# Nanobody substitutions at a helix and loop surface of an SRPBCC family protein

The nanobody covers a largely nonpolar surface of its target, an SRPBCC family protein from Actinomycetota. One face of a helix lies beside several loops and short stretches of strand, and a few acidic side chains interrupt the hydrophobic ones.

Target sequence: MADVRVSKHYELPAQKMWDRIGDPSKLSEWHPAIEKTEMLDDGKRRINTVVGGALVSETILEQADRHHTFRIDDSPLPVGNLVATIRVRDEGEDACSVEWEATFEPVGVPAHEAVDLNRGFFQAGLDAL

Starting nanobody: DVQLQASGGGSVQAGGSLRLSCVASQNIRYMVAVGWYRQVPGSQRERVALIFFAIIQYAGSVEGRFTISRDNAKNSIYLQMNNLKPEDSAVYYCRAYNRGSYWGQGTQVTVSS

Backbone model:
């Protein structure tokens, strides 16, 4: 079992950040590596097309105020049983942070390589906000 | 099931350039990541450059000197190596990721001072 966590601070209110990233269907609107996001099964499942055409299939496990959790069901990533949470934390009137974390089993590669790939994916998303 | 064939290595004097090529037996468009690694005898393979989705990463020691690229139509991955240093001498391997990873055969790069 491996884990990854990234976070970044932003100079805007938490609610404005949550309006931008809180809807799972909008991942392709802000993450630079996601070309298209599709919701299935009344919003319980998500299919992401990554740049280049590969598909990542997910189940939305929880949607709450200021965080949501998903599991990857099918993916070309070298990971299994990946469960991730993205969360917005209130840091004052004009500030917030976003935290993205996951746990997973490395598949077919050493654990540190799977961790590095997932850290890079999360960091790239946060850097684009 | 993915076969990777790396080529383009050779001997060059410091300051010179080489371009490595890696041809895949399957469509690399759908690979999560493609990259180049290198190994000096007695050491573990180290990552040199990686394309992970749309994100490109380089080892600090080669940043600004090496450029990774991919040509999905030719199922090929390239590493342009400029301003080579003796420290860059190694066996270079291409790698592709899809649920696990696949390695190419190594190609030797030797940089003389």
């Amino acid at each position: 079992m491996a884990d990854v966590r990234v976070s970044k601070h932003y100079e805007l209110p938490a609610q404005k950040m949550w309006d931008r990233i809180g809807d799972p269907s909008k991942l392709s609107e802000w993450h630079p590596a996601i070309e298209k996001t599709e919701m299935l099964d009344d919003g319980k499942r998500r299919i992401n097309t990554v740049v280049g055409g590969a598909l990542v299939s997910e189940t939305i496990l929880e949607q709450a105020d200021r965080h949501h959790t998903f599991r990857i069901d099918d993916s070309p990533l070298p990971v299994g049983n990946l469960v991730a949470t993205i969360r917005v934390r209130d840091e004052g009137e004009d500030a917030c942070s976003v935290e993205w974390e996951a746990t997973f089993e490395p598949v077919g590669v050493p654990a540190h390589e799977a961790v590095d790939l997932n850290r890079g994916f999360f960091q790239a998303g946060l850097d684009a906000l | 099931d993915v076969q990777l064939q790396a080529s383009g290595g050779g001997s060059v004097q410091a300051g010179g350039s080489l371009r490595l090529s890696c041809v895949a037996s399957q469509n690399i468009r759908y690979m999560v990541a493609v990259g180049w690694y290198r190994q000096v005898p007695g050491s573990q393979r180290e990552r040199v450059a990686l394309i992970f989705f749309a994100i490109i990463q380089y080892a600090g020691s080669v940043e600004g000197r090496f450029t990774i690229s991919r040509d999905n139509a030719k199922n090929s991955i390239y590493l342009q190596m400029n301003n080579l240093k003796p420290e860059d001498s190694a066996v270079y391997y291409c790698r592709a990721y899809n649920r696990g990873s696949y390695w190419g055969q190594g190609t030797q790069v030797t940089v003389s001072s």

All structures and changes in binding described here are computed, not measured. Numbering is sequential along each chain and follows no antibody scheme. Each candidate is made from, and compared with, the baseline, meaning the best design so far.

## CDR1 and CDR2 at the helix and the Gly52 loop

The first candidate carries Arg29Lys/Gln57Met. In the starting nanobody, CDR1 Arg29 rests on target Gly52 and hydrogen bonds to its backbone, while CDR2 Gln57 only grazes Gly120 in the target helix. The calculation strongly favors the pair, which becomes the baseline. Lys29 has no stable contact, but Met57 lies against target Asp116 and Gly120, and binder Arg47 gains a salt bridge to Asp116. Better packing along the helix may outweigh the lost hydrogen bond, although neither substitution is tested alone.

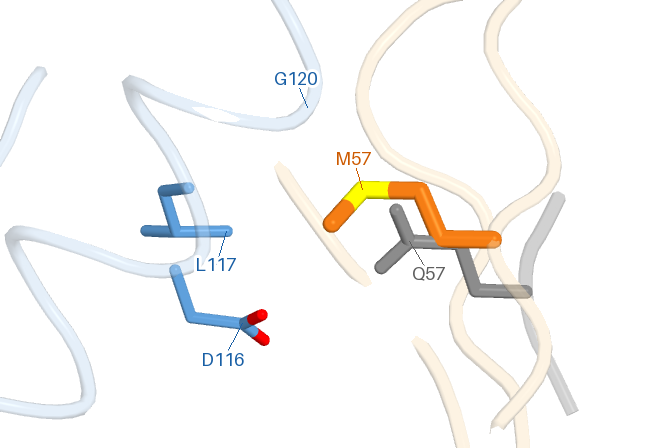
Gln57Met is shown with the old side chain in gray, the new one in orange, and target Asp116, Leu117 and Gly120 in blue. Throughout, dashed lines are the polar contacts of just the one model drawn; some don't hold up in repeat predictions, and the text doesn't count them.

Phe53Ile replaces a CDR2 ring that contacts target Val50, Leu77 and Phe121. It is favored by the calculation and carried forward. Ile53 gives up Leu77, keeps Val50 and Phe121, and adds target Ala33 and Val51, while binder Val32 picks up Leu77. A branched aliphatic side chain probably fits this hydrophobic patch better than a flat ring.

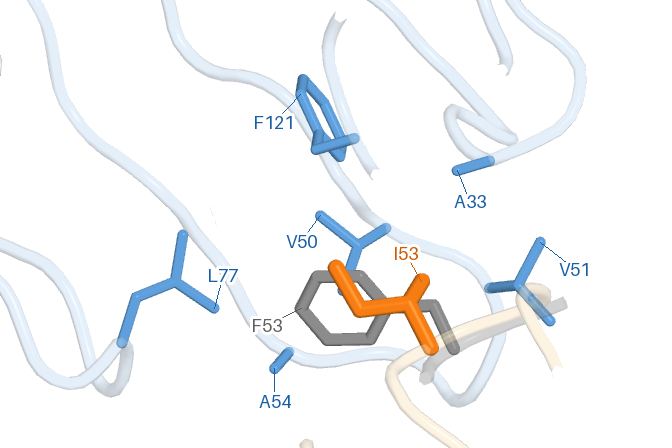
Phe53Ile is shown among target Ala33, Val50, Val51, Leu77 and Phe121.

Tyr30Phe removes the hydroxyl from a CDR1 residue lying over target Gly52 and Gly53. The calculation shows no clear preference, and the baseline stands. Phe30 retains only the Gly53 contact, suggesting that the hydroxyl and the contact with Gly52 contribute little.

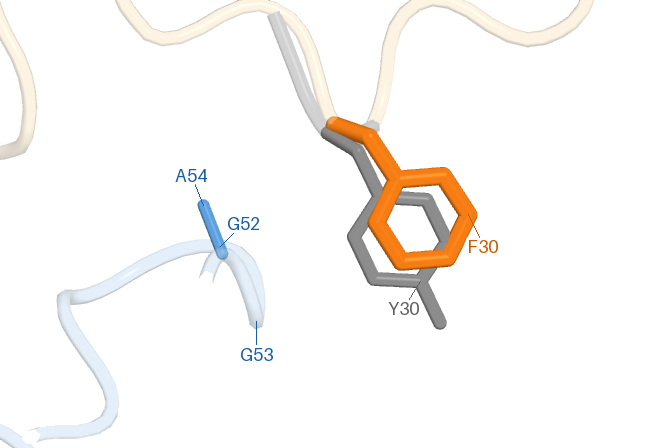
Tyr30Phe appears beside target Gly52, Gly53 and Ala54.

## The Pro76 and Val109 loops and the surrounding surface

Tyr97Leu alters a CDR3 residue that nestles against target Leu77, Pro78 and Val109 and hydrogen bonds to the backbone of Val107. This candidate is disfavored by the calculation. Leu97 merely brushes Val109, so it appears too short to span the two loops, and its side chain cannot form the hydrogen bond.

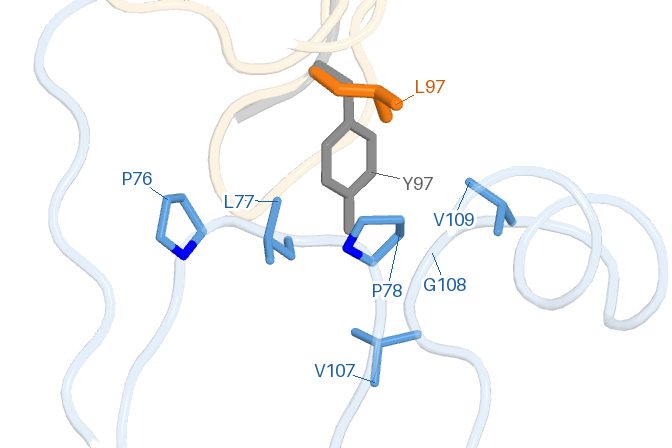
Tyr97Leu is drawn with target Pro76 to Pro78 and Val107 to Val109.

Val32Ile/Tyr97Phe changes the same loop-spanning tyrosine together with CDR1 Val32, which touches target Pro76 and Leu77. The calculation strongly disfavors the combination. Ile32 keeps only Pro76, and Phe97 contacts target Val109 and Leu117 without the bond to Val107. Binder Tyr37 also loses its hydrogen bond to target Glu113. The missing hydroxyl is a plausible cause, but the added bulk at position 32 may contribute.

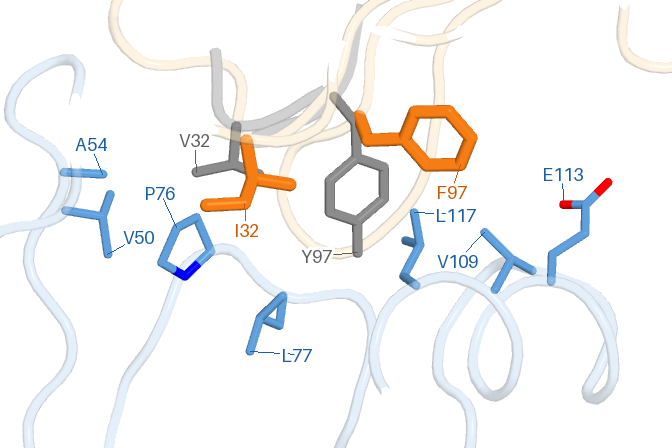
Val32Ile/Tyr97Phe is shown near target Pro76, Leu77, Val109, Glu113 and Leu117.

Lys29Ser/Ile55Val shortens CDR1 Lys29, which in this baseline rests on target Gly52, and CDR2 Ile55, which meets Phe121 and Ala124 on the target helix. The pair is strongly disfavored. Ser29 hardly reaches Gly52, and Val55 contacts target Gly120 in place of Phe121 and Ala124. Reduced hydrophobic contact with the helix may be responsible, though the two effects cannot be separated.

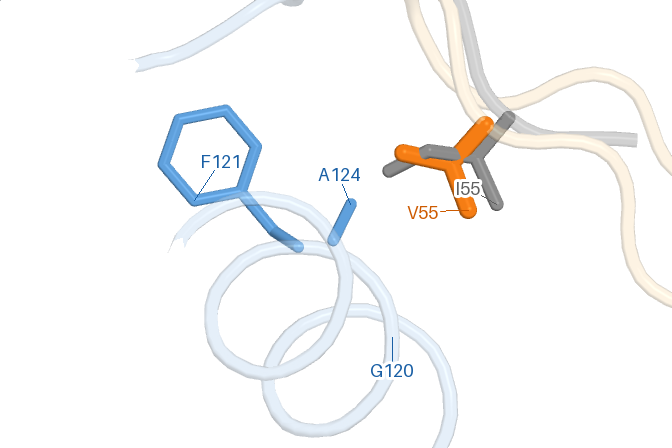
Ile55Val is shown against target Gly120, Phe121 and Ala124.

Tyr30Ser removes the CDR1 ring that covers target Gly52 and Gly53. Predicted binding is essentially unchanged, and Tyr30 stays. Ser30 makes only glancing contact with target Gly52 and Ala54, which implies that the ring supplies little at this position.

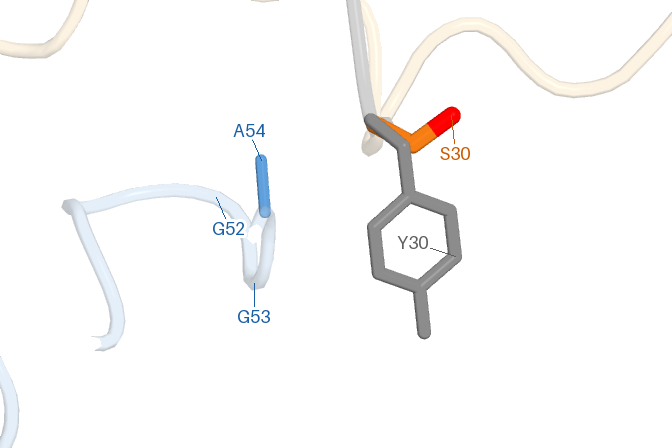
Tyr30Ser is drawn next to target Gly52, Gly53 and Ala54.

Tyr30Phe/Asn98Met again changes the residue over target Gly52 and Gly53, along with CDR3 Asn98, which skims target Pro76. The candidate is neither favored nor disfavored and is not retained. Met98 settles against Pro76, while Phe30 makes only faint contacts and binder Lys29 leaves Gly52. These changes may offset one another, or each may be too minor to matter.

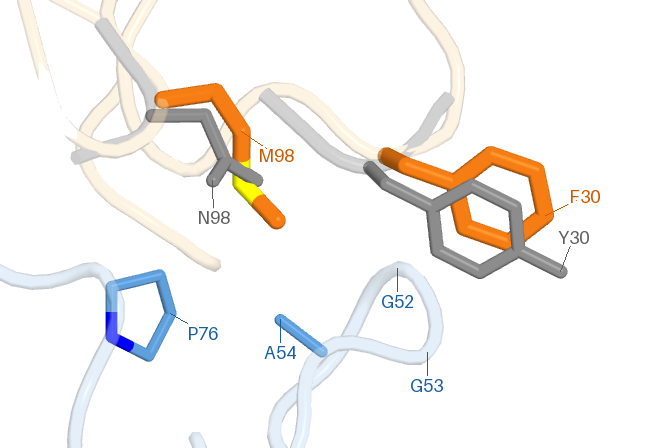
Tyr30Phe/Asn98Met appears with target Gly52, Gly53, Ala54 and Pro76.

Tyr97Trp enlarges the CDR3 ring that contacts target Leu77, Pro78 and Val109 and bonds to the Val107 backbone. The substitution is strongly disfavored by the calculation. Trp97 keeps that packing, adds target Gly108 and hydrogen bonds to the Pro76 backbone instead, while binder Lys29 loses Gly52. The specific bond to Val107 may matter, but the contacts do not explain so large a penalty.

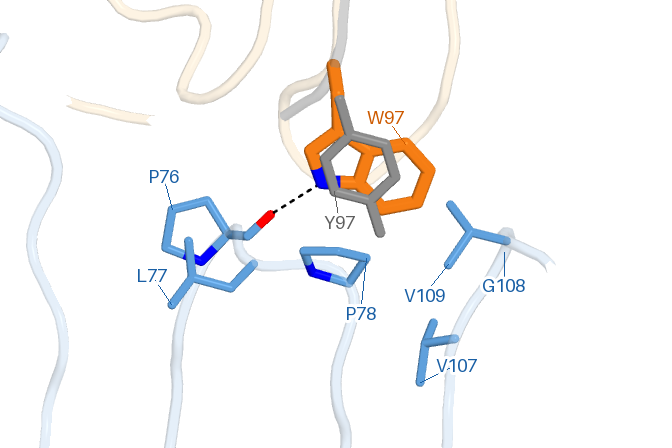
Tyr97Trp is shown with target Pro76 to Pro78 and Val107 to Val109.

Tyr97Phe, now on its own, keeps the ring but deletes the hydroxyl that can bond to target Val107. The calculation strongly disfavors it. Phe97 holds only target Val109; binder Tyr37 and Arg47 lose their polar links to target Glu113, and binder Met57 leaves Asp116. The hydroxyl probably fixes the ring between the loops and helps seat the nanobody on the helix. Its loss could also account for the Val32Ile/Tyr97Phe result, although it is unclear why leucine costs less than phenylalanine.

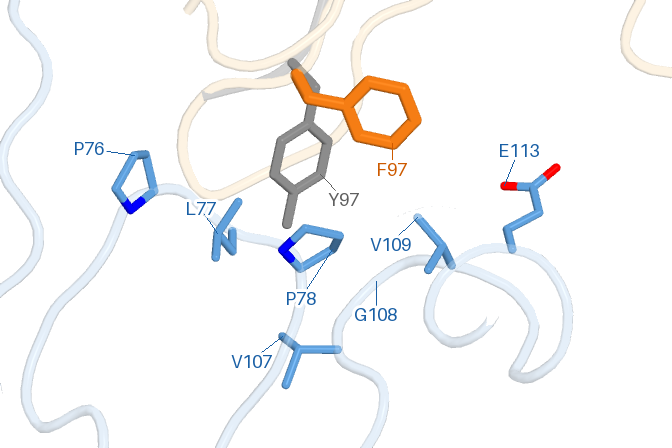
Tyr97Phe is drawn with target Leu77, Pro78, Val107, Val109 and Glu113.

## The helix face and the adjoining loop

Ile55Ser puts a small polar residue where CDR2 meets target Phe121 and Ala124. This candidate is strongly disfavored. The modelling cannot place it reliably on the target, so no new contacts can be described. Together with the earlier candidate containing Val55, the result suggests that this part of the helix needs a sizeable hydrophobic partner.

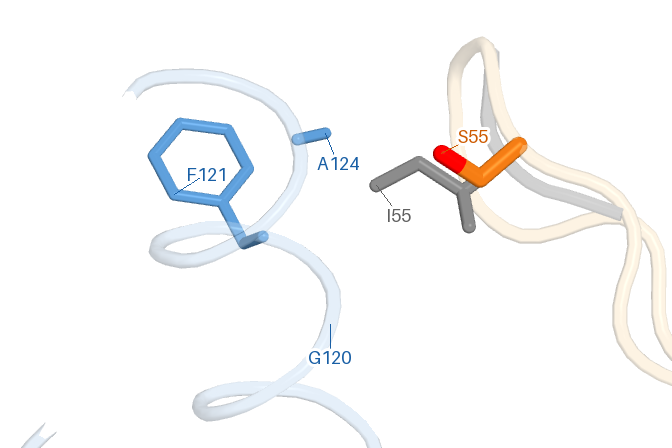
Ile55Ser, laid onto the baseline's pose, is shown with target Gly120, Phe121 and Ala124.

Ser101Asp adds a negative charge at a CDR3 position just within reach of target Gly108 and Val109. The calculation is indifferent, and the serine remains. Asp101 is equally peripheral, which probably explains the tolerance. The salt bridge from binder Arg47 to target Glu113 and the contact of binder Met57 with Asp116 disappear without evident cost.

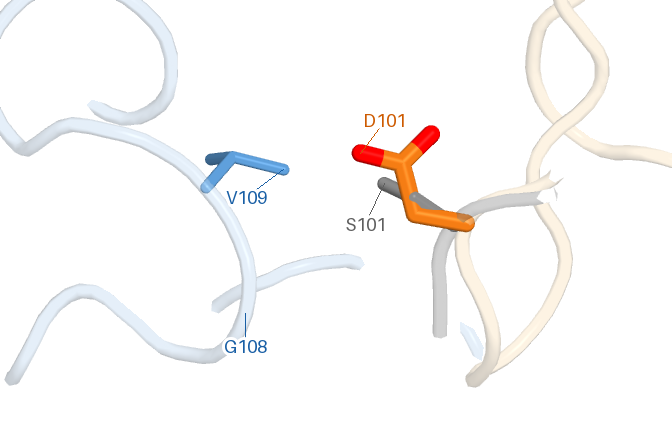
Ser101Asp appears beside target Gly108 and Val109.

Phe52Val trims a CDR2 side chain that touches both Leu77 in a target loop and Leu117 in the helix. The calculation disfavors it by a wide margin. Val52 reaches only Leu117, and binder Lys29, Tyr30 and Tyr37 lose interactions with target Gly52, Gly53 and Glu113, respectively. The ring likely fills the space between the leucines and supports the pose as a whole.

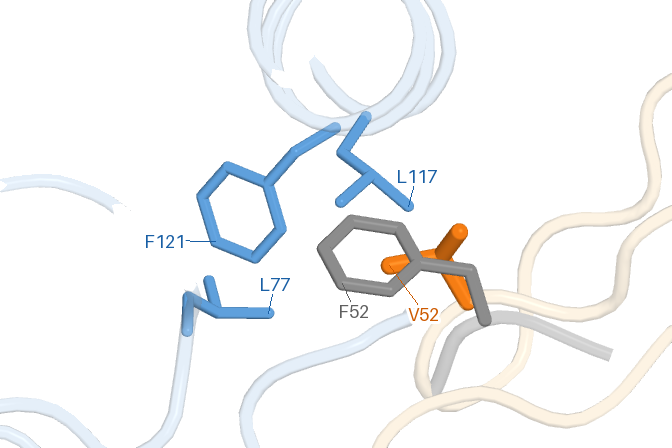
Phe52Val is shown with target Leu77, Leu117 and Phe121.

Ala33Leu lengthens a binder CDR1 residue that has no persistent contact with the target. The candidate is favored by the calculation and becomes the baseline. Leu33 reaches target Leu117, and binder Tyr97 adds contact with Gly108, although the salt bridge from binder Arg47 to Glu113 is lost. The gain probably comes from filling unused space beside a hydrophobic helix residue.

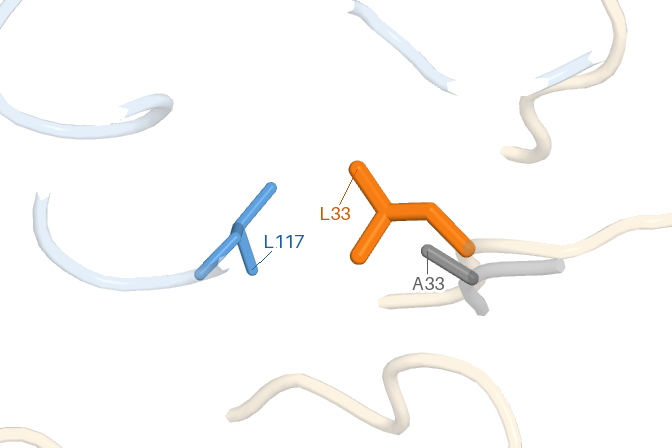
Ala33Leu is drawn with target Leu117.

## Loop contacts and the acidic side chains

Val32Pro/Tyr97Asp replaces the CDR1 valine on target Pro76 and Leu77 and the CDR3 tyrosine, which now contacts target Leu77, Pro78, Gly108 and Val109 while bonding to Val107. The calculation strongly disfavors the pair. Pro32 preserves the valine's contacts, whereas Asp97 scarcely reaches Pro78 and Val109. A short, charged side chain seems ill suited to these nonpolar neighbors, though an effect of proline on the CDR1 backbone cannot be excluded.

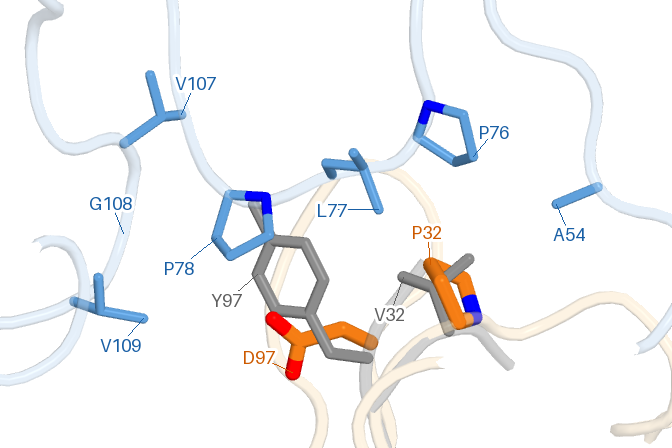
Val32Pro/Tyr97Asp is shown with target Pro76 to Pro78 and Val107 to Val109.

Met57Lys/Tyr97Leu changes that same tyrosine and CDR2 Met57, which lies along target Asp116 and Leu117. This combination is strongly disfavored. Lys57 forms a salt bridge with Asp116 but no longer covers Leu117. Leu97 sits loosely by the loops, and binder Arg99 loses its backbone hydrogen bond to target Pro76. The new charge pair apparently cannot make up for the lost interactions, and the effect of Lys57 alone is unknown.

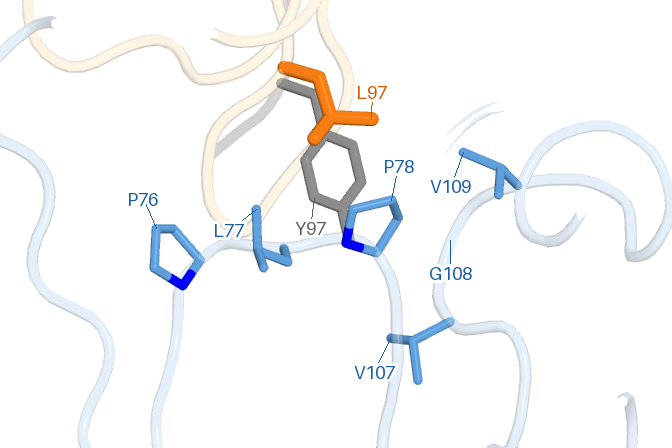
Tyr97Leu appears with target Pro76 to Pro78 and Val107 to Val109.

Tyr30Gly/Arg99Gly removes a side chain from each of CDR1 and CDR3. Tyr30 rests on target Gly53, while Arg99 forms a salt bridge with target Asp74, hydrogen bonds to the backbones of Ser75 and Pro76, and leans on Pro76. The candidate is disfavored by the calculation. Gly99 keeps only the backbone bond to Pro76, Gly30 makes marginal contact, and binder Tyr97 loses Leu77. Because position 30 tolerates serine, the missing arginine is the likelier cause, though either glycine could also loosen its loop.

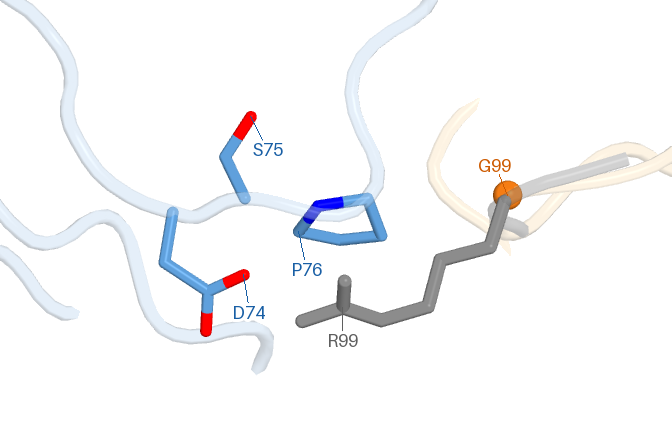
Arg99Gly is drawn beside target Asp74, Ser75 and Pro76.

## The complete interface

The best design overall is Arg29Lys/Ala33Leu/Phe53Ile/Gln57Met. The calculation strongly favors it over the starting nanobody, and its interface is predicted with confidence.

Final sequence: DVQLQASGGGSVQAGGSLRLSCVASQNIKYMVLVGWYRQVPGSQRERVALIFIAIIMYAGSVEGRFTISRDNAKNSIYLQMNNLKPEDSAVYYCRAYNRGSYWGQGTQVTVSS

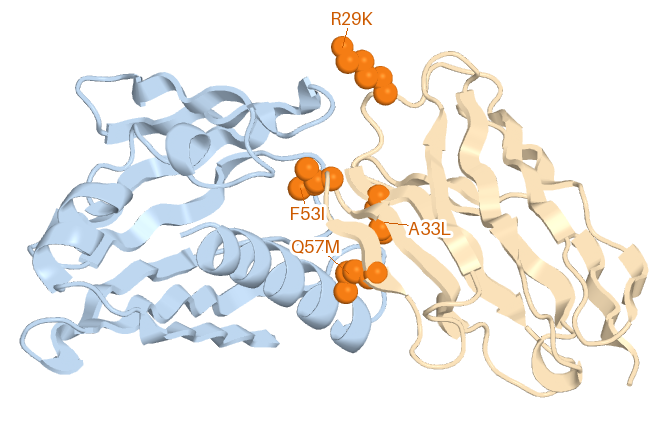
The final complex is shown with the target in pale blue, the binder in pale orange, and side chains that differ from the start as orange spheres.

The predictions favor a binder that covers this target's hydrophobic surface with closely fitted side chains. These are the Phe52 ring between target Leu77 and Leu117, a branched Ile53 against target Val50, Val51 and Phe121, and Ile55 against target Phe121 and Ala124. Binder Leu33 extends the coverage of the helix, as does Met57, whose benefit is seen only together with Lys29.

Polar contacts complete the modelled interface. Binder position 97 favors tyrosine over every alternative tried, probably because it combines ring packing with a hydrogen bond to the target's Val107 backbone. Binder Arg99 appears worth keeping opposite target Asp74. Binder Arg47 pairs with target Asp116, and binder Tyr37 and Arg95 with target Glu113, although these three positions are not varied. Binder positions 30, 98 and 101 accept the substitutions tried with little predicted effect. The predictions argue against replacing Tyr97, even with another aromatic residue, against shrinking Phe52, and against making position 55 small and polar.